# Designing a minibinder against a ribonuclease P protein

The target was the ribonuclease P protein component from Brachybacterium.

Target sequence: MSTWSRHRLRTGDEFRAVTRRGVRSARSHVVVHLALLPEGPEAPRVGFVVSKKVGNAVVRNRVTRRMREIIRPRLTALPACSAVVVRALPGIDSQPFAQLETDLAGALDSAARKLERRNEERARPATSTAGEPSTGGPLSDEVGASTGKSER

Starting binder sequence: MTRRERLVEAIYRVSAYNYAPGTIDTLEELKEEVDSMSDEQFEKAKGEIEFMLDEAIEDGVDLSQYFIQ

All structures and effects on binding described here were computed predictions, not measurements.

## The second and third helices

For the variant with binder swaps Y17->M and E33->I, binding probably deteriorated. M17 kept the backbone hydrogen bond to target R8 but lost the tyrosine's packing against target W4. E33 had hydrogen-bonded to target N56 and the backbone of target A57 and V58, which isoleucine's nonpolar side chain could not do. Either loss could have mattered, and the starting design remained the parent sequence.

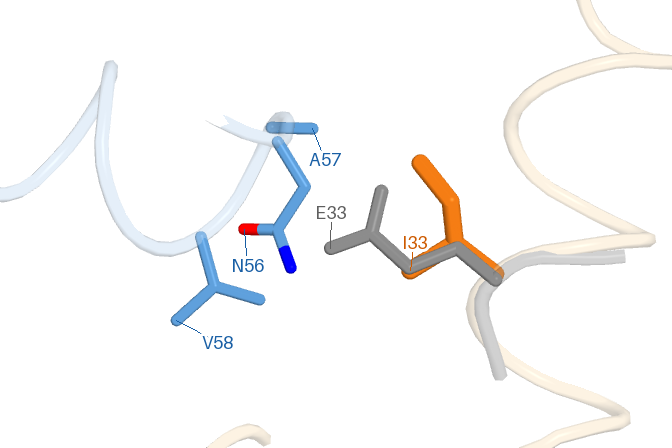
Binder swap E33->I beside target N56, A57 and V58, with the old side chain gray, the new one orange and target residues blue. Dashes in these pictures mark polar contacts in a single prediction; the description keeps to bonds found in a majority of the models.

With M52->Q and Q69->N, the binder was predicted to bind better. In the third helix, M52 had rested against target N61 and R62, whereas Q52 hydrogen-bonded to the backbone of target N61 and lay against target R65. An amide plausibly suited this polar surface, although the binder lost salt bridges nearby. Binder position 69 made no lasting contact before or after. Both swaps entered the parent sequence.

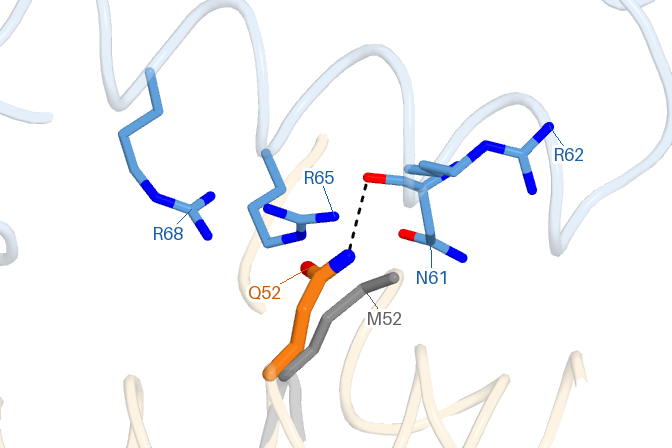
Binder swap M52->Q beside target N61, R62, R65 and R68.

## The first helix, its loop and their neighbors

When S15->G and A20->S were introduced, the modelled complex was much weaker. Glycine removed the hydrogen bond from S15 to target N61 and may also have loosened the first helix. S20 stayed against target F15 and hydrogen-bonded to the backbone of target F48, so the contacts pointed more toward S15->G, though neither swap was tested alone.

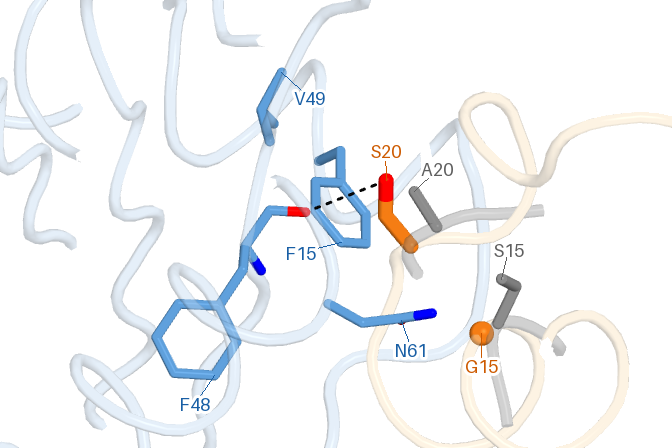
Binder swaps S15->G and A20->S with target F15, F48, V49 and N61.

Relative to the parent sequence, N18->Q with A20->G made the predicted interaction much weaker, and the binder could not be placed reliably. N18 had hydrogen-bonded to target N61 and R68, while A20 had touched target F15. The longer amide may have overshot its partners, or glycine may have left the loop too flexible.

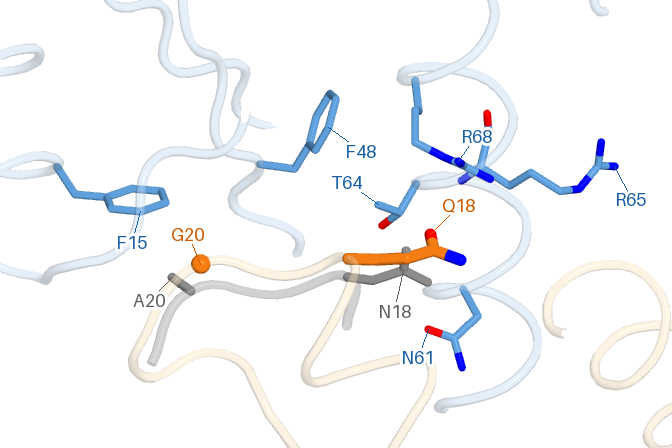
Binder swaps N18->Q and A20->G with target F15, F48, N61, T64 and R68.

For the I11->Q and D25->E variant, binding probably deteriorated sharply. Binder position 11 traded nonpolar contact with target V58 for a hydrogen bond to target N61, while S15 and N18 lost their bonds to that same residue. E25 preserved the salt bridge to target R60. The new glutamine may therefore have disrupted an existing polar network.

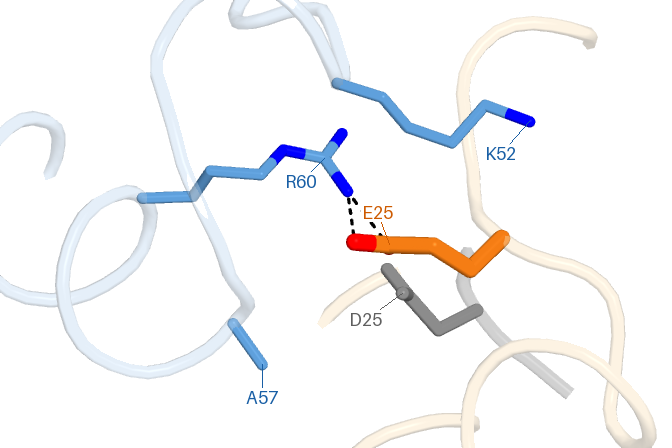
Binder swap D25->E near target K52, A57 and R60.

With A16->I and E33->D, the binder was expected to bind less well. I16 gained a backbone hydrogen bond to target R8, but D33 only grazed target N56 and A57. Aspartate kept the charge of glutamate with one methylene less, and was apparently too short to reach the same hydrogen-bond partners.

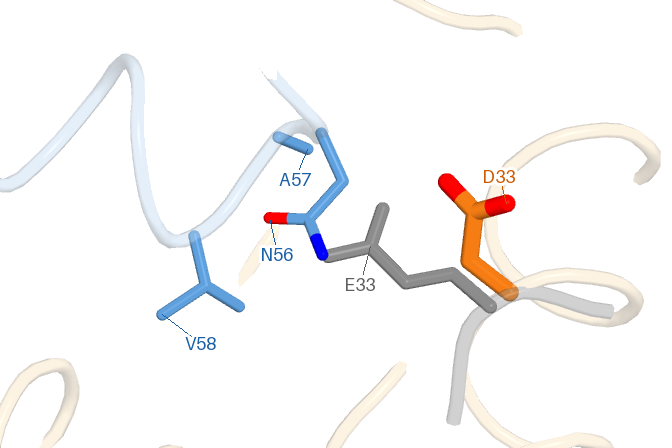
Binder swap E33->D beside target N56, A57 and V58.

## Along the target's arginine-rich helix

When Q52->L was introduced alone, the predicted complex was weaker. Leucine lay against target N61 and R65 but could not hydrogen-bond to the target backbone. Binder I11 also lost contact with target V58, and Y19 with target V50. This single swap suggested that glutamine's polar tip supplied something that bulk did not.

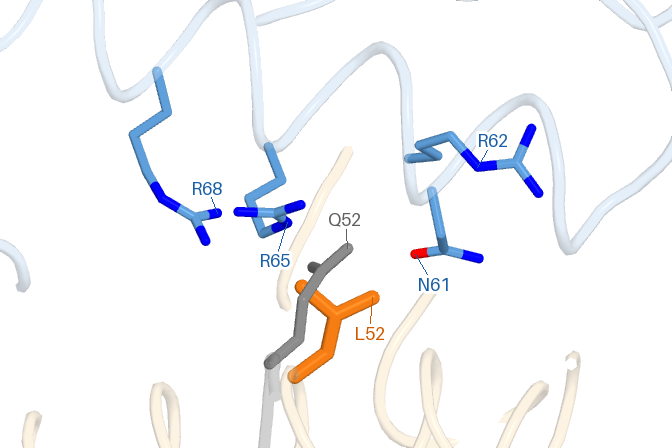
Binder swap Q52->L beside target N61, R62, R65 and R68.

Compared with the parent sequence, V14->Q and E33->Y made the computed interaction far weaker, leaving no dependable arrangement of the two proteins. V14 had rested on target N61, and E33 had bonded to the start of the same target helix. A bulky ring may have fitted poorly there, but its effect could not be separated from that of Q14.

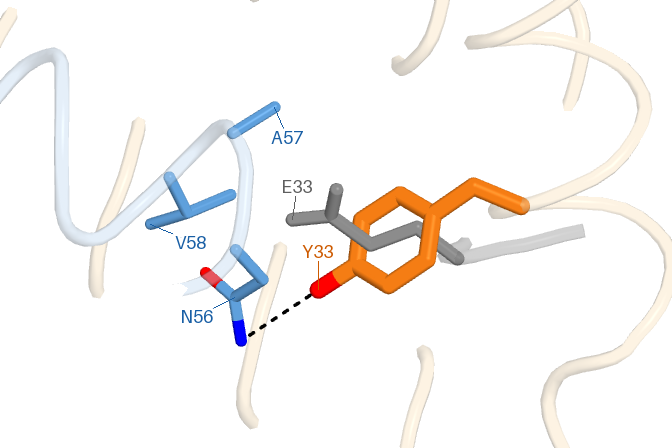
Binder swap E33->Y beside target N56, A57 and V58.

For the E29->L and E48->D variant, binding probably deteriorated greatly, and the binder's position became uncertain. E29 had formed a salt bridge with target K52, and E48 another with target R65. Removing one carboxylate and shortening the other plausibly spoiled the match to this basic surface.

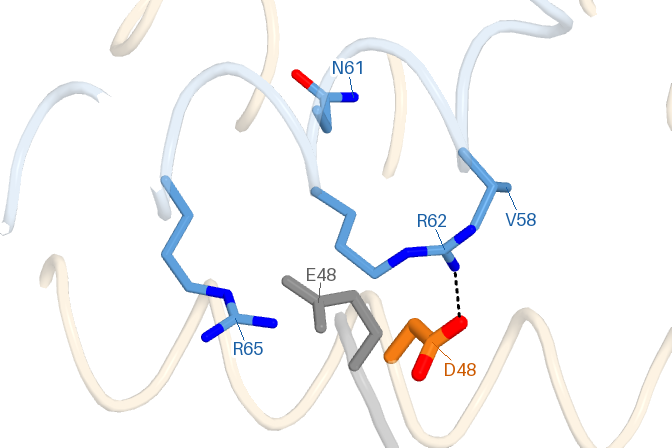
Binder swap E48->D near target V58, N61, R62 and R65.

With D25->E and Q52->L, the binder was predicted to bind worse. E25 still paired with target R60 and added a hydrogen bond to the backbone of target A57, while L52 again lacked the bond to target N61. The outcome resembled that of Q52->L alone, hinting that I11->Q had been the more damaging swap in the earlier pairing with D25->E.

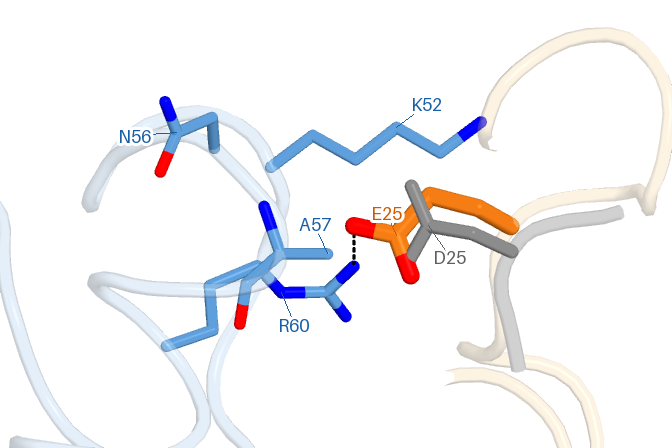
Binder swap D25->E near target K52, N56, A57 and R60.

When N18->L and Y19->E were introduced, the modelled complex was far weaker. L18 touched target N61 and T64 but gave up the hydrogen bonds to target N61 and R68. Y19 had spread across target V50, R60 and N61, whereas E19 offered only a salt bridge to target R60. New charge pairs apparently could not replace the lost packing and hydrogen bonds.

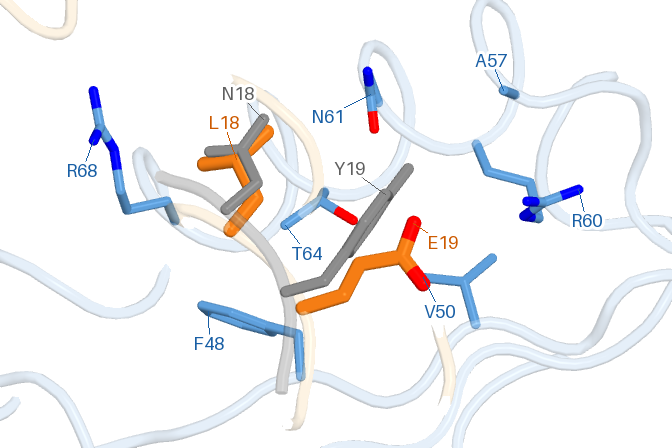
Binder swaps N18->L and Y19->E with target V50, R60, N61, T64 and R68.

## The rim of the interface

Relative to the parent sequence, E29->N and D59->L weakened the predicted interaction greatly, and no reliable binding geometry emerged. Neutral asparagine could not reproduce the salt bridge from E29 to target K52. D59 had leaned on target W4, and leucine removed another negative charge there. Reduced attraction to the basic target was one possible cause.

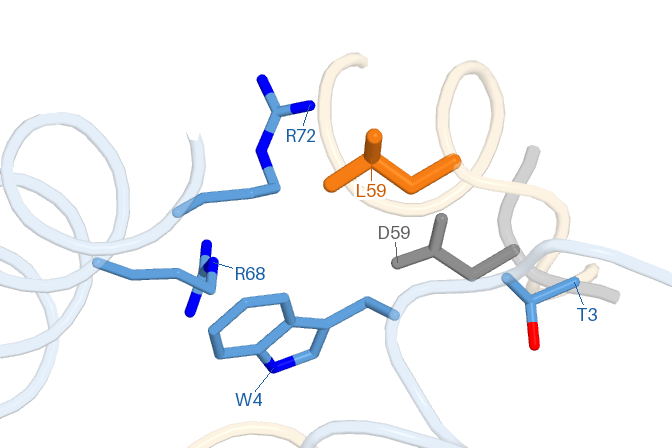
Binder swap D59->L near target T3, W4, R68 and R72.

For the E33->Q and D54->S variant, binding probably improved. Q33 had the reach of glutamate and kept the hydrogen bond to the backbone of target A57, though not those to target N56 and V58. Binder position 54 had no persistent contact in either form, and the backbone of binder T23 regained a hydrogen bond to target R60. These contacts did not clearly explain the gain. Both swaps joined the parent sequence.

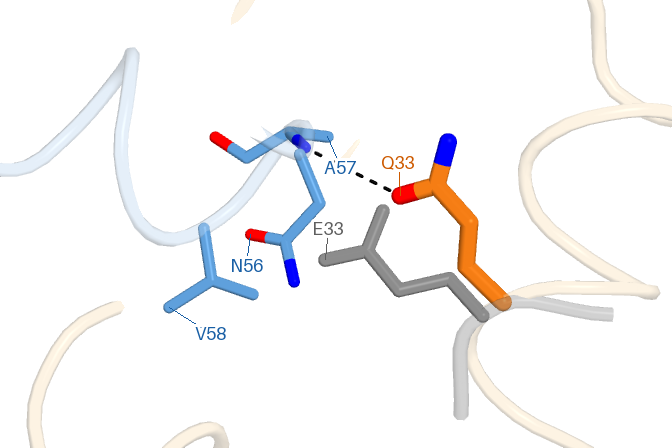
Binder swap E33->Q beside target N56, A57 and V58.

With A20->P alone, the binder was expected to bind better. Proline stayed against target F15 but gave up alanine's backbone hydrogen bond with target F48. Binder Y19 gained a hydrogen bond to target T64 and I49 met target V58, while Y17 lost its packing. Because its ring restricts the backbone, proline may have held the loop in a favorable shape. The swap was carried into the parent sequence.

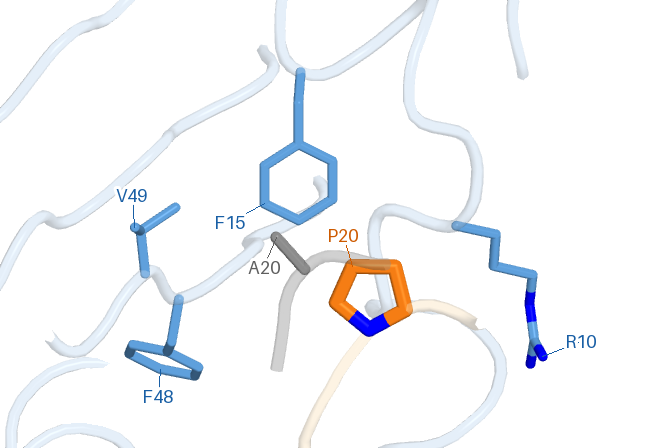
Binder swap A20->P near target R10, F15, F48 and V49.

When V14->L and D59->F were introduced, the computed complex was much weaker. L14 still touched target N61, and F59 reached target R72 as well as W4. Elsewhere, binder I49 left target V58, and E29 replaced D25 as the partner of target K52. These modest changes did not account for so large a decline.

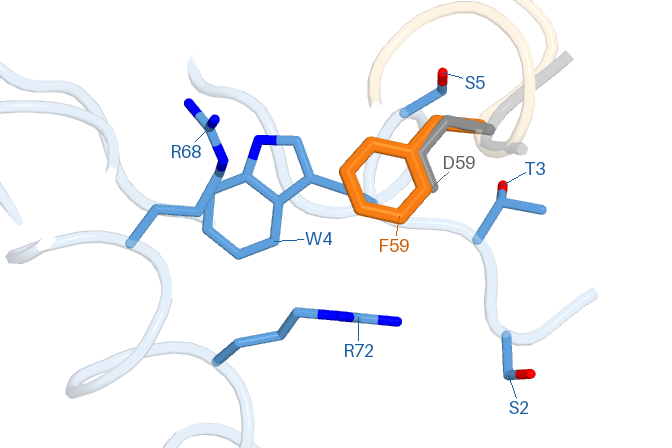
Binder swap D59->F near target W4, R68 and R72.

## The end of the first helix

Against the parent sequence, N18->K with Q33->Y made the predicted interaction far weaker, with no trustworthy placement of the binder. Lysine put a positive charge where N18 had bonded to target R68, inviting repulsion. Tyrosine removed the amide that had bonded to the backbone of target A57. Either change might have been responsible.

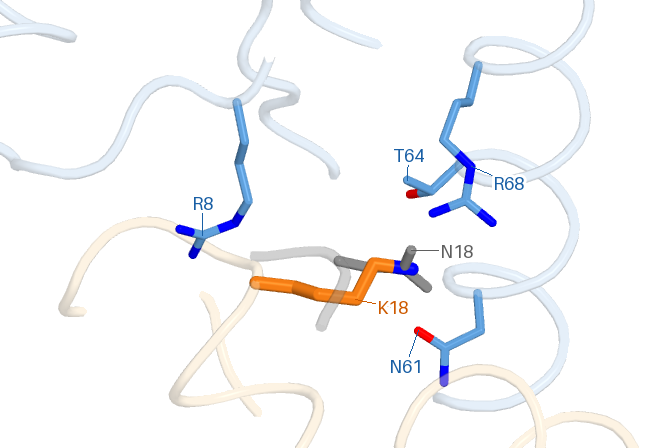
Binder swap N18->K near target R8, N61, T64 and R68.

For the N18->D and I49->V variant, binding probably deteriorated severely, and the bound structure was again uncertain. Aspartate might have seemed a natural partner for target R68, but its charged side chain cannot donate a hydrogen bond, as N18 may have done to target N61. Valine also shortened a side chain that had reached target V58, so the cause remained unresolved.

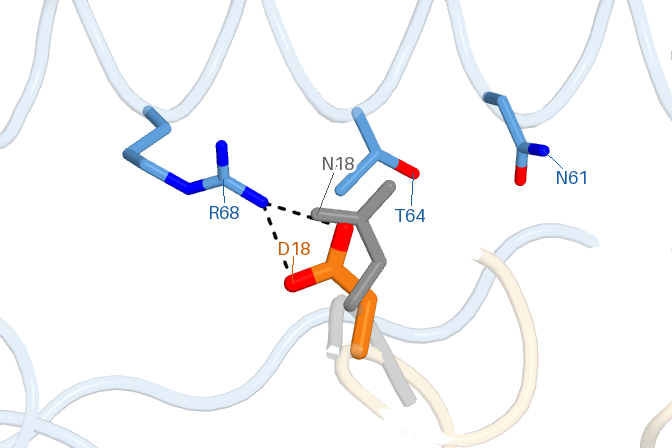
Binder swap N18->D beside target N61, T64 and R68.

## The interface as a whole

The best design carried A20->P, E33->Q, M52->Q, D54->S and Q69->N, and was predicted to bind far better than the starting design.

Final binder sequence: MTRRERLVEAIYRVSAYNYPPGTIDTLEELKEQVDSMSDEQFEKAKGEIEFQLSEAIEDGVDLSQYFIN

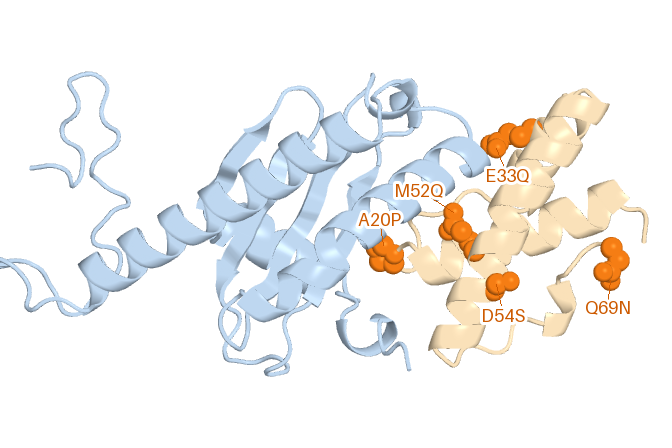
The final complex, with the target pale blue, the binder pale orange and side chains that differ from the start as orange spheres.

The predictions favored a binder that met the target's arginine-rich helix with polar groups of suitable length. Binder S15, N18 and Q52 hydrogen-bonded around target N61, and Q33 reached the backbone of target A57. Nonpolar contacts framed this network, with binder I11 and I49 on target V58, aromatic Y19 on target V50 and T64, and rigid P20 on target F15. Acidic binder residues D25, E48 and E55 paired with target K52, R60, R65 and R68.

Only the preferences for proline over alanine at binder position 20 and glutamine over leucine at 52 came from single swaps. With the caution due to paired swaps, the predictions argued against replacing binder N18, removing the hydroxyl of S15 or the ring of Y19, making I11 or V14 polar, placing a short, nonpolar or aromatic side chain at position 33, or neutralizing E29 or D59.